Side-chain changes in a nanobody directed at an archaeal endonuclease

The target was an archaeal endonuclease, or possibly one domain of it: MAFFVYMLRCSDGSLYTGYTSDLRRRLEEHKNGRGSRYVRSRLPVYLVHVEGFTRRKDAMKREREIKKLSRKQKKRLAGS

The binder was a nanobody (VHH), which started as: EVQLAESGGGLVEPGGSLRLSCAASGRVSNIFLMGWGRQAPGKQRELVATIISEGRSSYVDSVKGRFTISRDNAKNTVYLQMNSLKPEDTAVYYCNAYLIRGRFDVGDSWGQGTQVTVSS

Modelled complex:
Amino acid sequence: MAFFVYMLRCSDGSLYTGYTSDLRRRLEEHKNGRGSRYVRSRLPVYLVHVEGFTRRKDAMKREREIKKLSRKQKKRLAGS
Amino acid sequence: EVQLAESGGGLVEPGGSLRLSCAASGRVSNIFLMGWGRQAPGKQRELVATIISEGRSSYVDSVKGRFTISRDNAKNTVYLQMNSLKPEDTAVYYCNAYLIRGRFDVGDSWGQGTQVTVSS
């Protein structure tokens, strides 16, 4: 089973970071307004970055690392 | 879509080494993650190593330090260098790719597998 860390670009230009073991289902939840409160209030959102891991611990650690990055560093990960 | 072709499996003694290769073809520009899974007889398939295009890799604990995944982006090929092989590593090894199909659509593809047997 793979674990994913992903980034969404939100309607206000902000970047949201999350992790999941089911990337397709989690993206569907966000798209349909059933995701986090932060994302629900900033629709539409777009997938801009994904990383994959073999262990949940590694994905959770990476999520924490990305959340601590500066806005400039996050934009670099998002490929803009 | 994406087609995956594995090679490099075989019979090897405990402590030996093998190098697996997986060539991707088709819509390869949509791939964001490649990796290797394995399935031993009567067991569920488990993902053992992953690599992103920038080279960041991840491993399960049972292979960490013994297996190295690498990627040649020009050839859309990933490799799994397997060292210090143990009988417990005996399995069919499958190449795996994850791809973005749209802004909210993701999918995966698996190869047909290559047998690795570690036995004296």
């Amino acid at each position: 089973m793979a674990f994913f860390v992903y980034m969404l670009r939100c309607s206000d230009g902000s970047l949201y970071t999350g992790y999941t073991s089911d990337l397709r289902r989690r993206l569907e939840e966000h798209k349909n307004g059933r995701g986090s409160r932060y994302v629900r209030s900033r629709l539409p959102v777009y997938l801009v970055h994904v990383e994959g891991f073999t262990r949940r611990k590694d994905a959770m650690k990476r999520e924490r690392e990305i959340k601590k990055l500066s806005r400039k560093q996050k934009k670099r990960l998002a490929g803009s | 879509e994406v087609q995956l072709a594995e090679s490099g499996g075989g019979l090897v003694e405990p402590g030996g080494s093998l190098r697996l290769s997986c060539a991707a073809s088709g819509r390869v520009s949509n791939i964001f993650l490649m990796g290797w899974g394995r399935q031993a007889p009567g067991k569920q398939r488990e993902l053992v190593a992953t690599i992103i295009s920038e080279g960041r890799s991840s491993y399960v604990d049972s292979v960490k330090g013994r297996f190295t995944i690498s990627r040649d982006n020009a050839k859309n090929t990933v490799y799994l260098q397997m060292n210090s092989l143990k009988p417990e590593d005996t399995a069919v090894y499958y190449c795996n790719a994850y791809l973005i199909r749209g802004r909210f659509d993701v999918g995966d593809s698996w190869g047909q597998g290559t047998q690795v047997t570690v036995s004296s």

Residues are numbered sequentially along each chain, without an antibody scheme. All structures and binding effects described here were computed, and none was measured.

The site centred on the target strand from Y46 to F53. The binder's CDR1 and CDR2 met its far end and the following loop at T54 and R55, while CDR3 covered its near end and the target helix bearing L23, R24, L27 and K31.

The first mutant changed L to T at position 33, where the CDR1 leucine had rested on target G52. It was expected to be a stronger binder and became the running best. Threonine kept that contact and hydrogen-bonded to the glycine's backbone, suggesting that a small polar side chain suited this exposed stretch of strand.

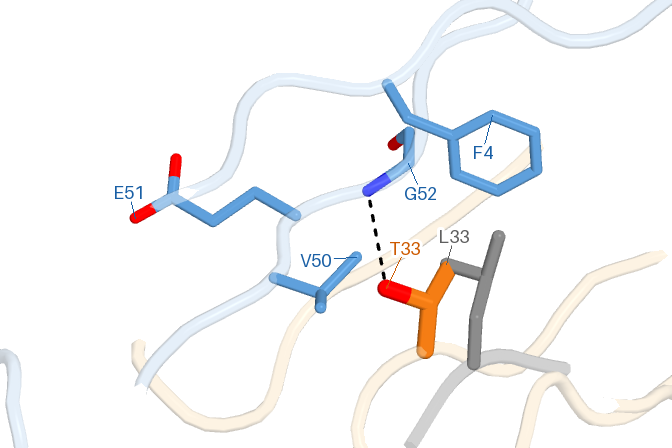
L to T at position 33, with the old side chain gray, the new one orange, and target F4, V50, E51 and G52 blue. Throughout, dashed lines are the polar contacts of just the one model drawn; only those that persist from model to model count as bonds in the text.

T to E at position 33 replaced the threonine bonded to target G52. A far weaker binder was expected. No reliable pose emerged, perhaps because a long, charged side chain could not fit against the strand.

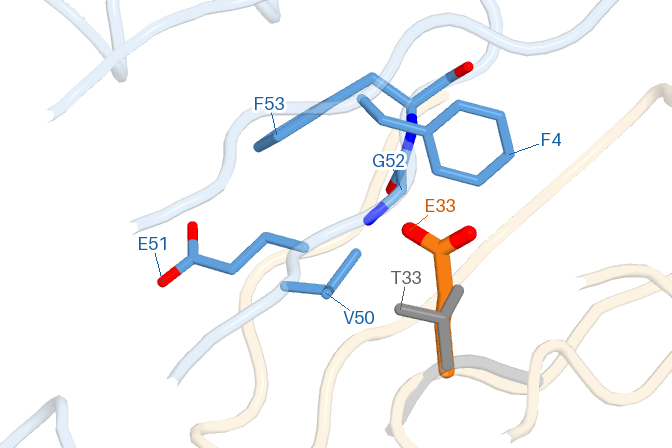
T to E at position 33, laid onto the earlier pose near target E51 and G52.

I to F at position 100 came with R to L at position 103. The isoleucine had touched target L47 and V50, and the arginine had met target Y46 and bonded backbone to backbone with L47. This mutant was expected to be a weaker binder. Both side chains kept their partners, but the backbone bond disappeared, possibly because CDR3 had shifted.

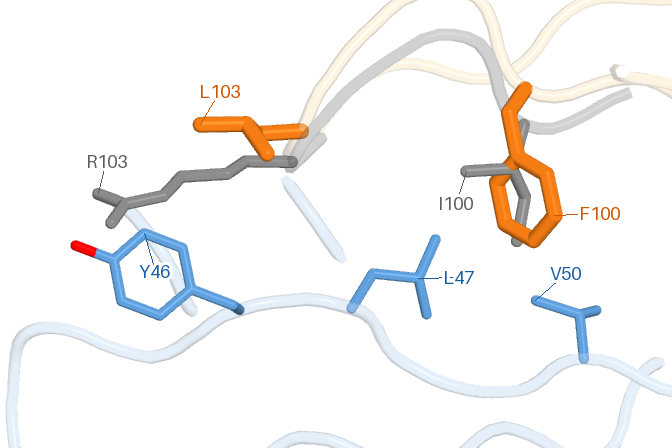
I to F at position 100 and R to L at position 103, with target Y46, L47 and V50.

S to D at position 58 altered a CDR2 serine that lay against target F53 and hydrogen-bonded to T54 and D58. The expectation was a weaker binder. Aspartate retained the bonds to target T54 but probably repelled the nearby target D58.

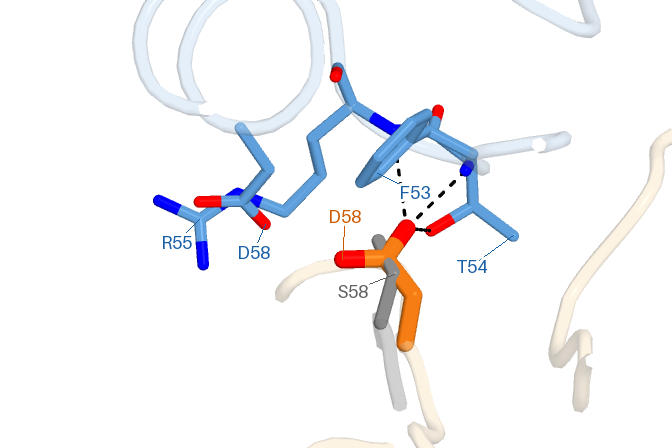
S to D at position 58, with target F53, T54 and D58.

F to M at position 32 accompanied E to W at position 54. The phenylalanine had grazed target V50, and the glutamate had formed a salt bridge with target R62 near E51. Together they were expected to give a weaker binder. Methionine reached target H49 and V50, and tryptophan target L77, but this packing may not have repaid the lost salt bridge.

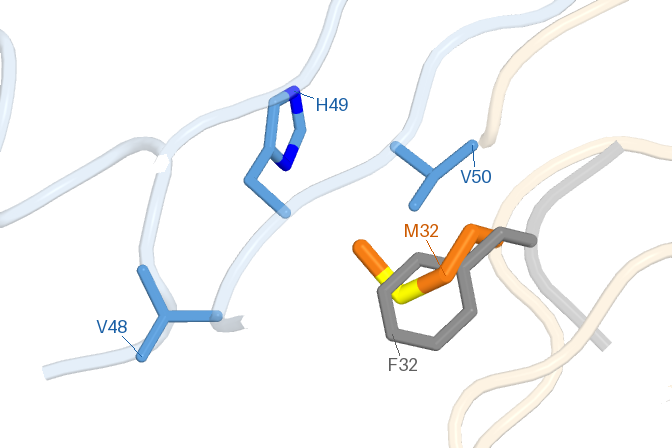
F to M at position 32, with target V48, H49 and V50.

T to R at position 50 and E to K at position 54 replaced a threonine bonded to the target G52 backbone and the glutamate paired with target R62. The mutant was expected to be a far weaker binder and could not be placed with confidence. Arginine may have crowded the strand, or lysine may have repelled target R62.

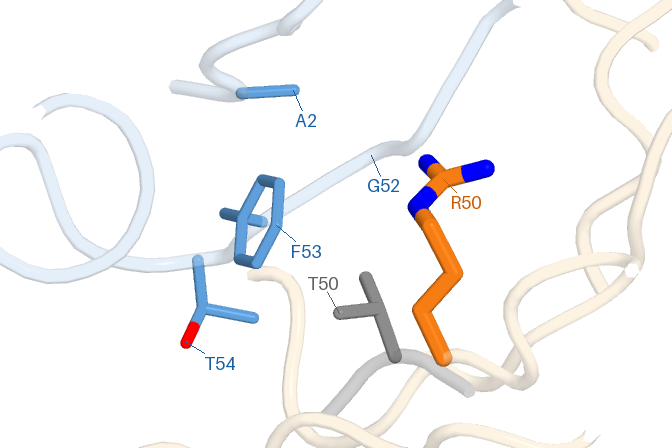
T to R at position 50, with target G52, F53 and T54.

T to A at position 33 was combined with I to T at position 52, whose old residues had contacted target G52 and E51, respectively. A much weaker binder was expected, with no dependable pose. Loss of the hydroxyl at position 33 was a plausible cause, though neither change was isolated.

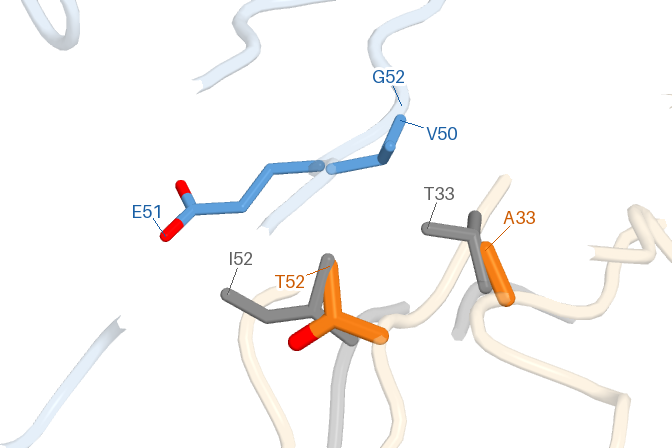
T to A at position 33 and I to T at position 52, with target V50, E51 and G52.

R to E at position 56 reversed a charge lying against target F53 and R62. Predicted binding stayed about the same, and the change was not kept. Glutamate sat near target E65, apparently trading one repulsion for another.

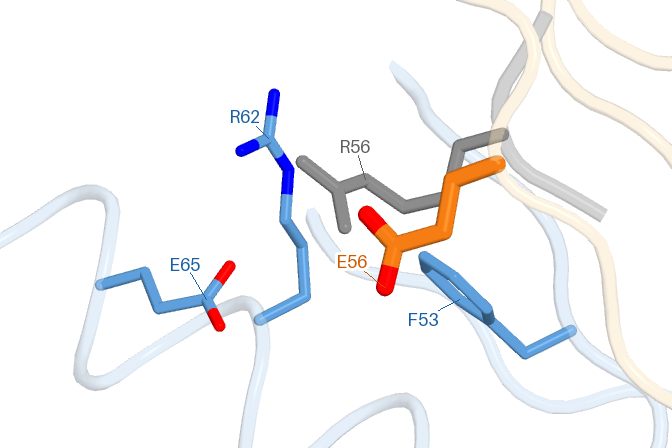
R to E at position 56, with target F53, R62 and E65.

S to D at position 58 returned with R to P at position 103, replacing the serine bonded to target T54 and D58 and the arginine along target Y46 and L47. This combination was expected to be a weaker binder. Proline only brushed its partners, while aspartate again faced target D58, a repulsion that may alone have sufficed.

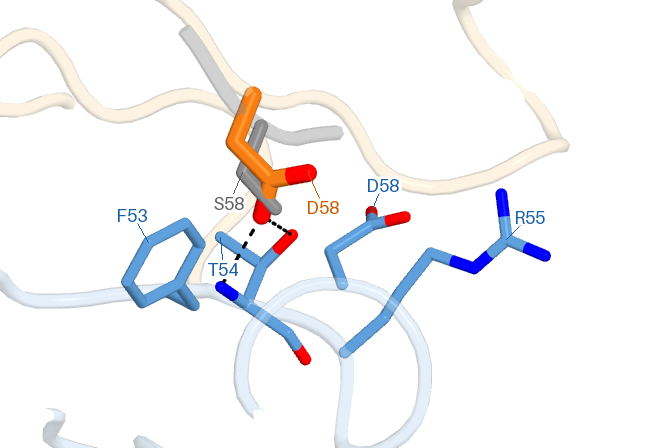
S to D at position 58, with target T54, R55 and D58.

R to I at position 56 was paired with Y to F at position 98. The arginine had touched target F53 and R62, and the tyrosine target A2 and F4. Expected to be a stronger binder, this mutant became the running best. Phenylalanine kept the tyrosine's partners, and isoleucine met target R62 without a like charge. Relieved repulsion or a less polar ring could have helped.

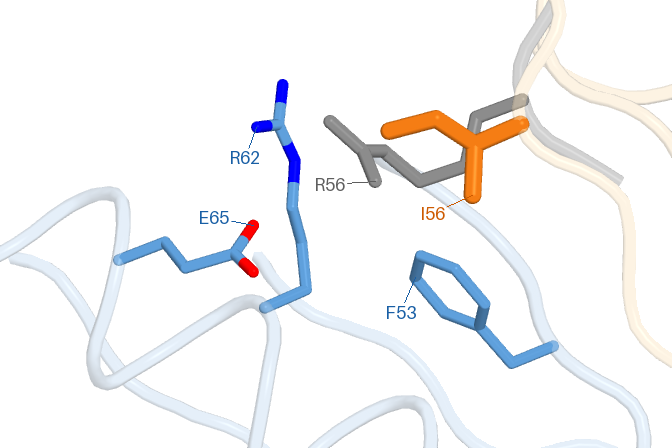
R to I at position 56, with target F53, R62 and E65.

I to T at position 52 came with F to L at position 104. The isoleucine had met target E51, and the phenylalanine target L27, K31, V45 and Y46. A stronger binder was expected, and both changes were carried forward. Threonine added contact with target F53, while leucine settled among target K31, V45 and L47. Either smaller residue may have fitted more closely, which cast suspicion on alanine 33 in the earlier pairing.

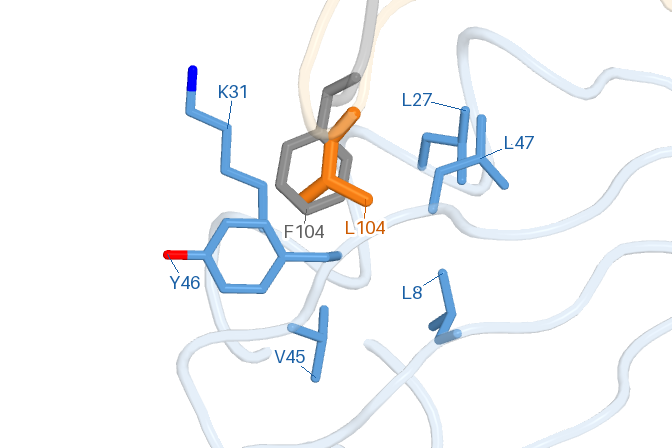
F to L at position 104, with target L27, K31, V45 and L47.

S to E at position 58 and Y to L at position 59 altered the serine bonded to target T54 and D58 and a tyrosine whose backbone bonded to target T54 and R55. The result was expected to be a far weaker binder. No trustworthy pose was found, although repulsion from target D58 would agree with the aspartate mutants.

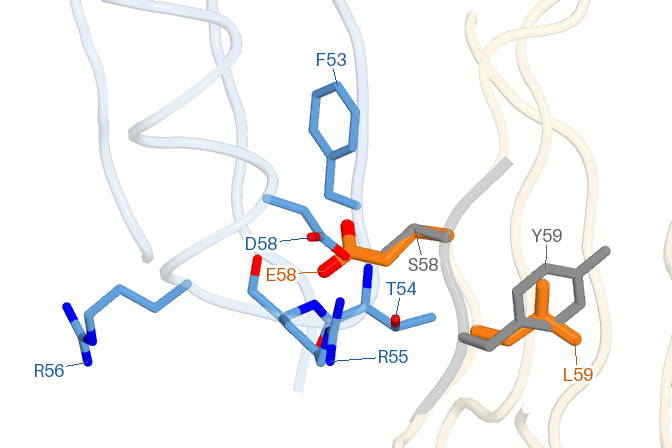
S to E at position 58 and Y to L at position 59, laid onto the earlier pose near target T54, R55 and D58.

E to G at position 54 joined R to P at position 103. The glutamate by now paired with target R76 and touched L77, while the arginine engaged target V45, Y46 and L47. An equally strong binder, roughly, was expected, so the running best stood. Glycine made no lasting contact, suggesting that the salt bridge was dispensable, and proline preserved the backbone bond to target L47.

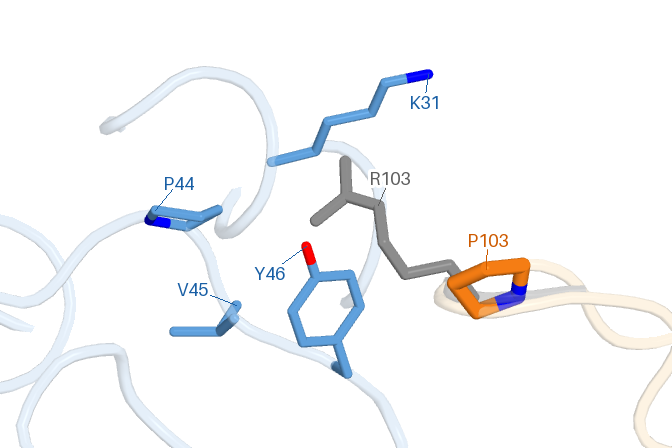
R to P at position 103, with target P44, V45 and Y46.

T to G at position 33 and F to S at position 98 trimmed the residues that met target G52 and target A2 and F4, respectively. This mutant was expected to be a much weaker binder. It adopted a different pose, with glycine disengaged and serine bonded to target K31, probably because one or both original anchors had been needed.

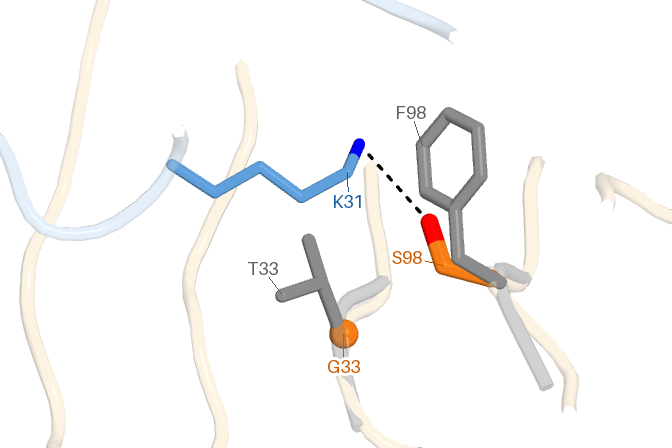
T to G at position 33 and F to S at position 98, with the old binder laid onto the new pose near target K31.

S to T at position 57, which had no steady target contact, accompanied R to P at position 103, beside target V45, Y46 and L47. Expected binding was essentially unchanged, and neither was retained. Threonine also stayed clear of the target, and proline's backbone still bonded to target L47, which seemed to matter more than the arginine side chain.

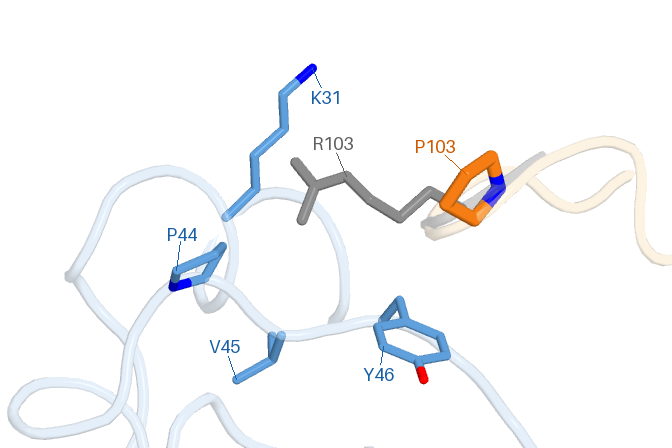
R to P at position 103, with target K31, V45 and Y46.

T to I at position 33 and T to K at position 52 replaced the threonines on target G52 and on target E51 and F53. The prediction was a far weaker binder, without a convincing pose. The missing hydroxyl at position 33 or added bulk against the strand could have been responsible.

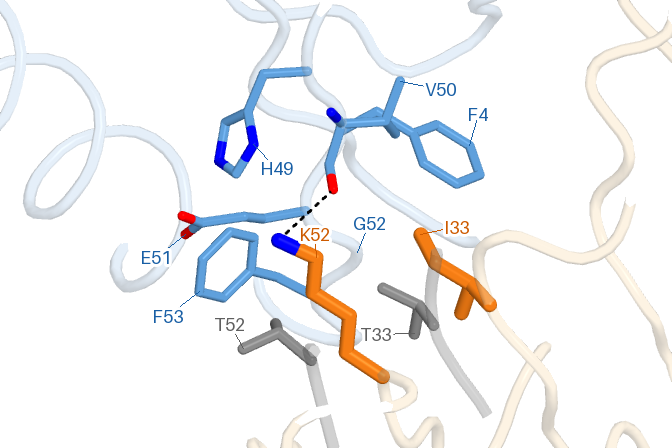
T to I at position 33 and T to K at position 52, with target E51, G52 and F53.

L to F at position 99, which lacked a stable target contact, was tried with R to P at position 103, along target V45 to L47. The mutant was expected to be a comparable binder and was set aside. Phenylalanine found no steady partner and proline kept the backbone bond, which probably left the interface much as before.

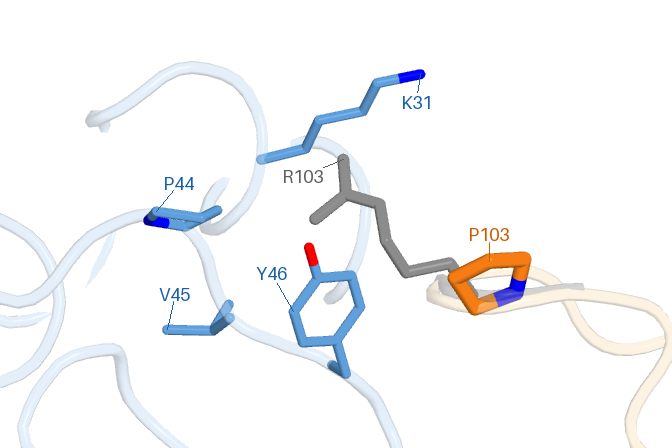
R to P at position 103, with target K31, P44, V45 and Y46.

The overall best carried T33, T52, I56, F98 and L104. Its interface was confidently modelled, and it was expected to be a far stronger binder than the start: EVQLAESGGGLVEPGGSLRLSCAASGRVSNIFTMGWGRQAPGKQRELVATITSEGISSYVDSVKGRFTISRDNAKNTVYLQMNSLKPEDTAVYYCNAFLIRGRLDVGDSWGQGTQVTVSS

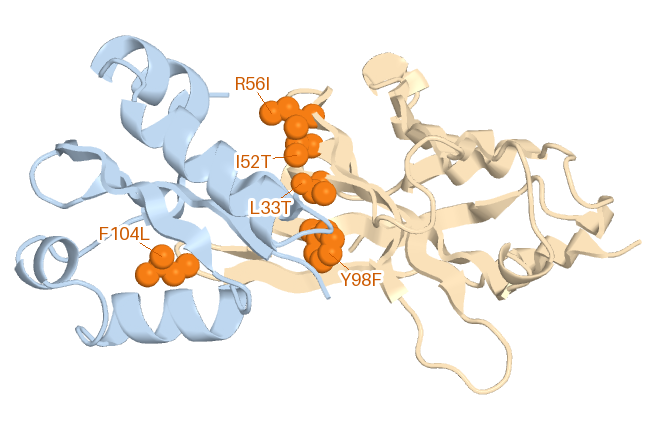
The final complex, with the target pale blue, the binder pale orange and the changed side chains as orange spheres.

The predictions favored a binder that met target G52 to T54 with small hydroxyl side chains: threonine at positions 33 and 50, and serine at 58. Around these they favored nonpolar packing, from binder I56 on target F53 and R62, binder F98 on target A2 and F4, and binder I100 and L104 around target L47, with a compact threonine at position 52, although much of this evidence came from paired changes. At position 103, the backbone bond to target L47 appeared more important than the charge. The predictions disfavored acids at position 58, glutamate at 33, and combinations that removed the hydroxyl at 33 or put long, charged residues at 50 or 52.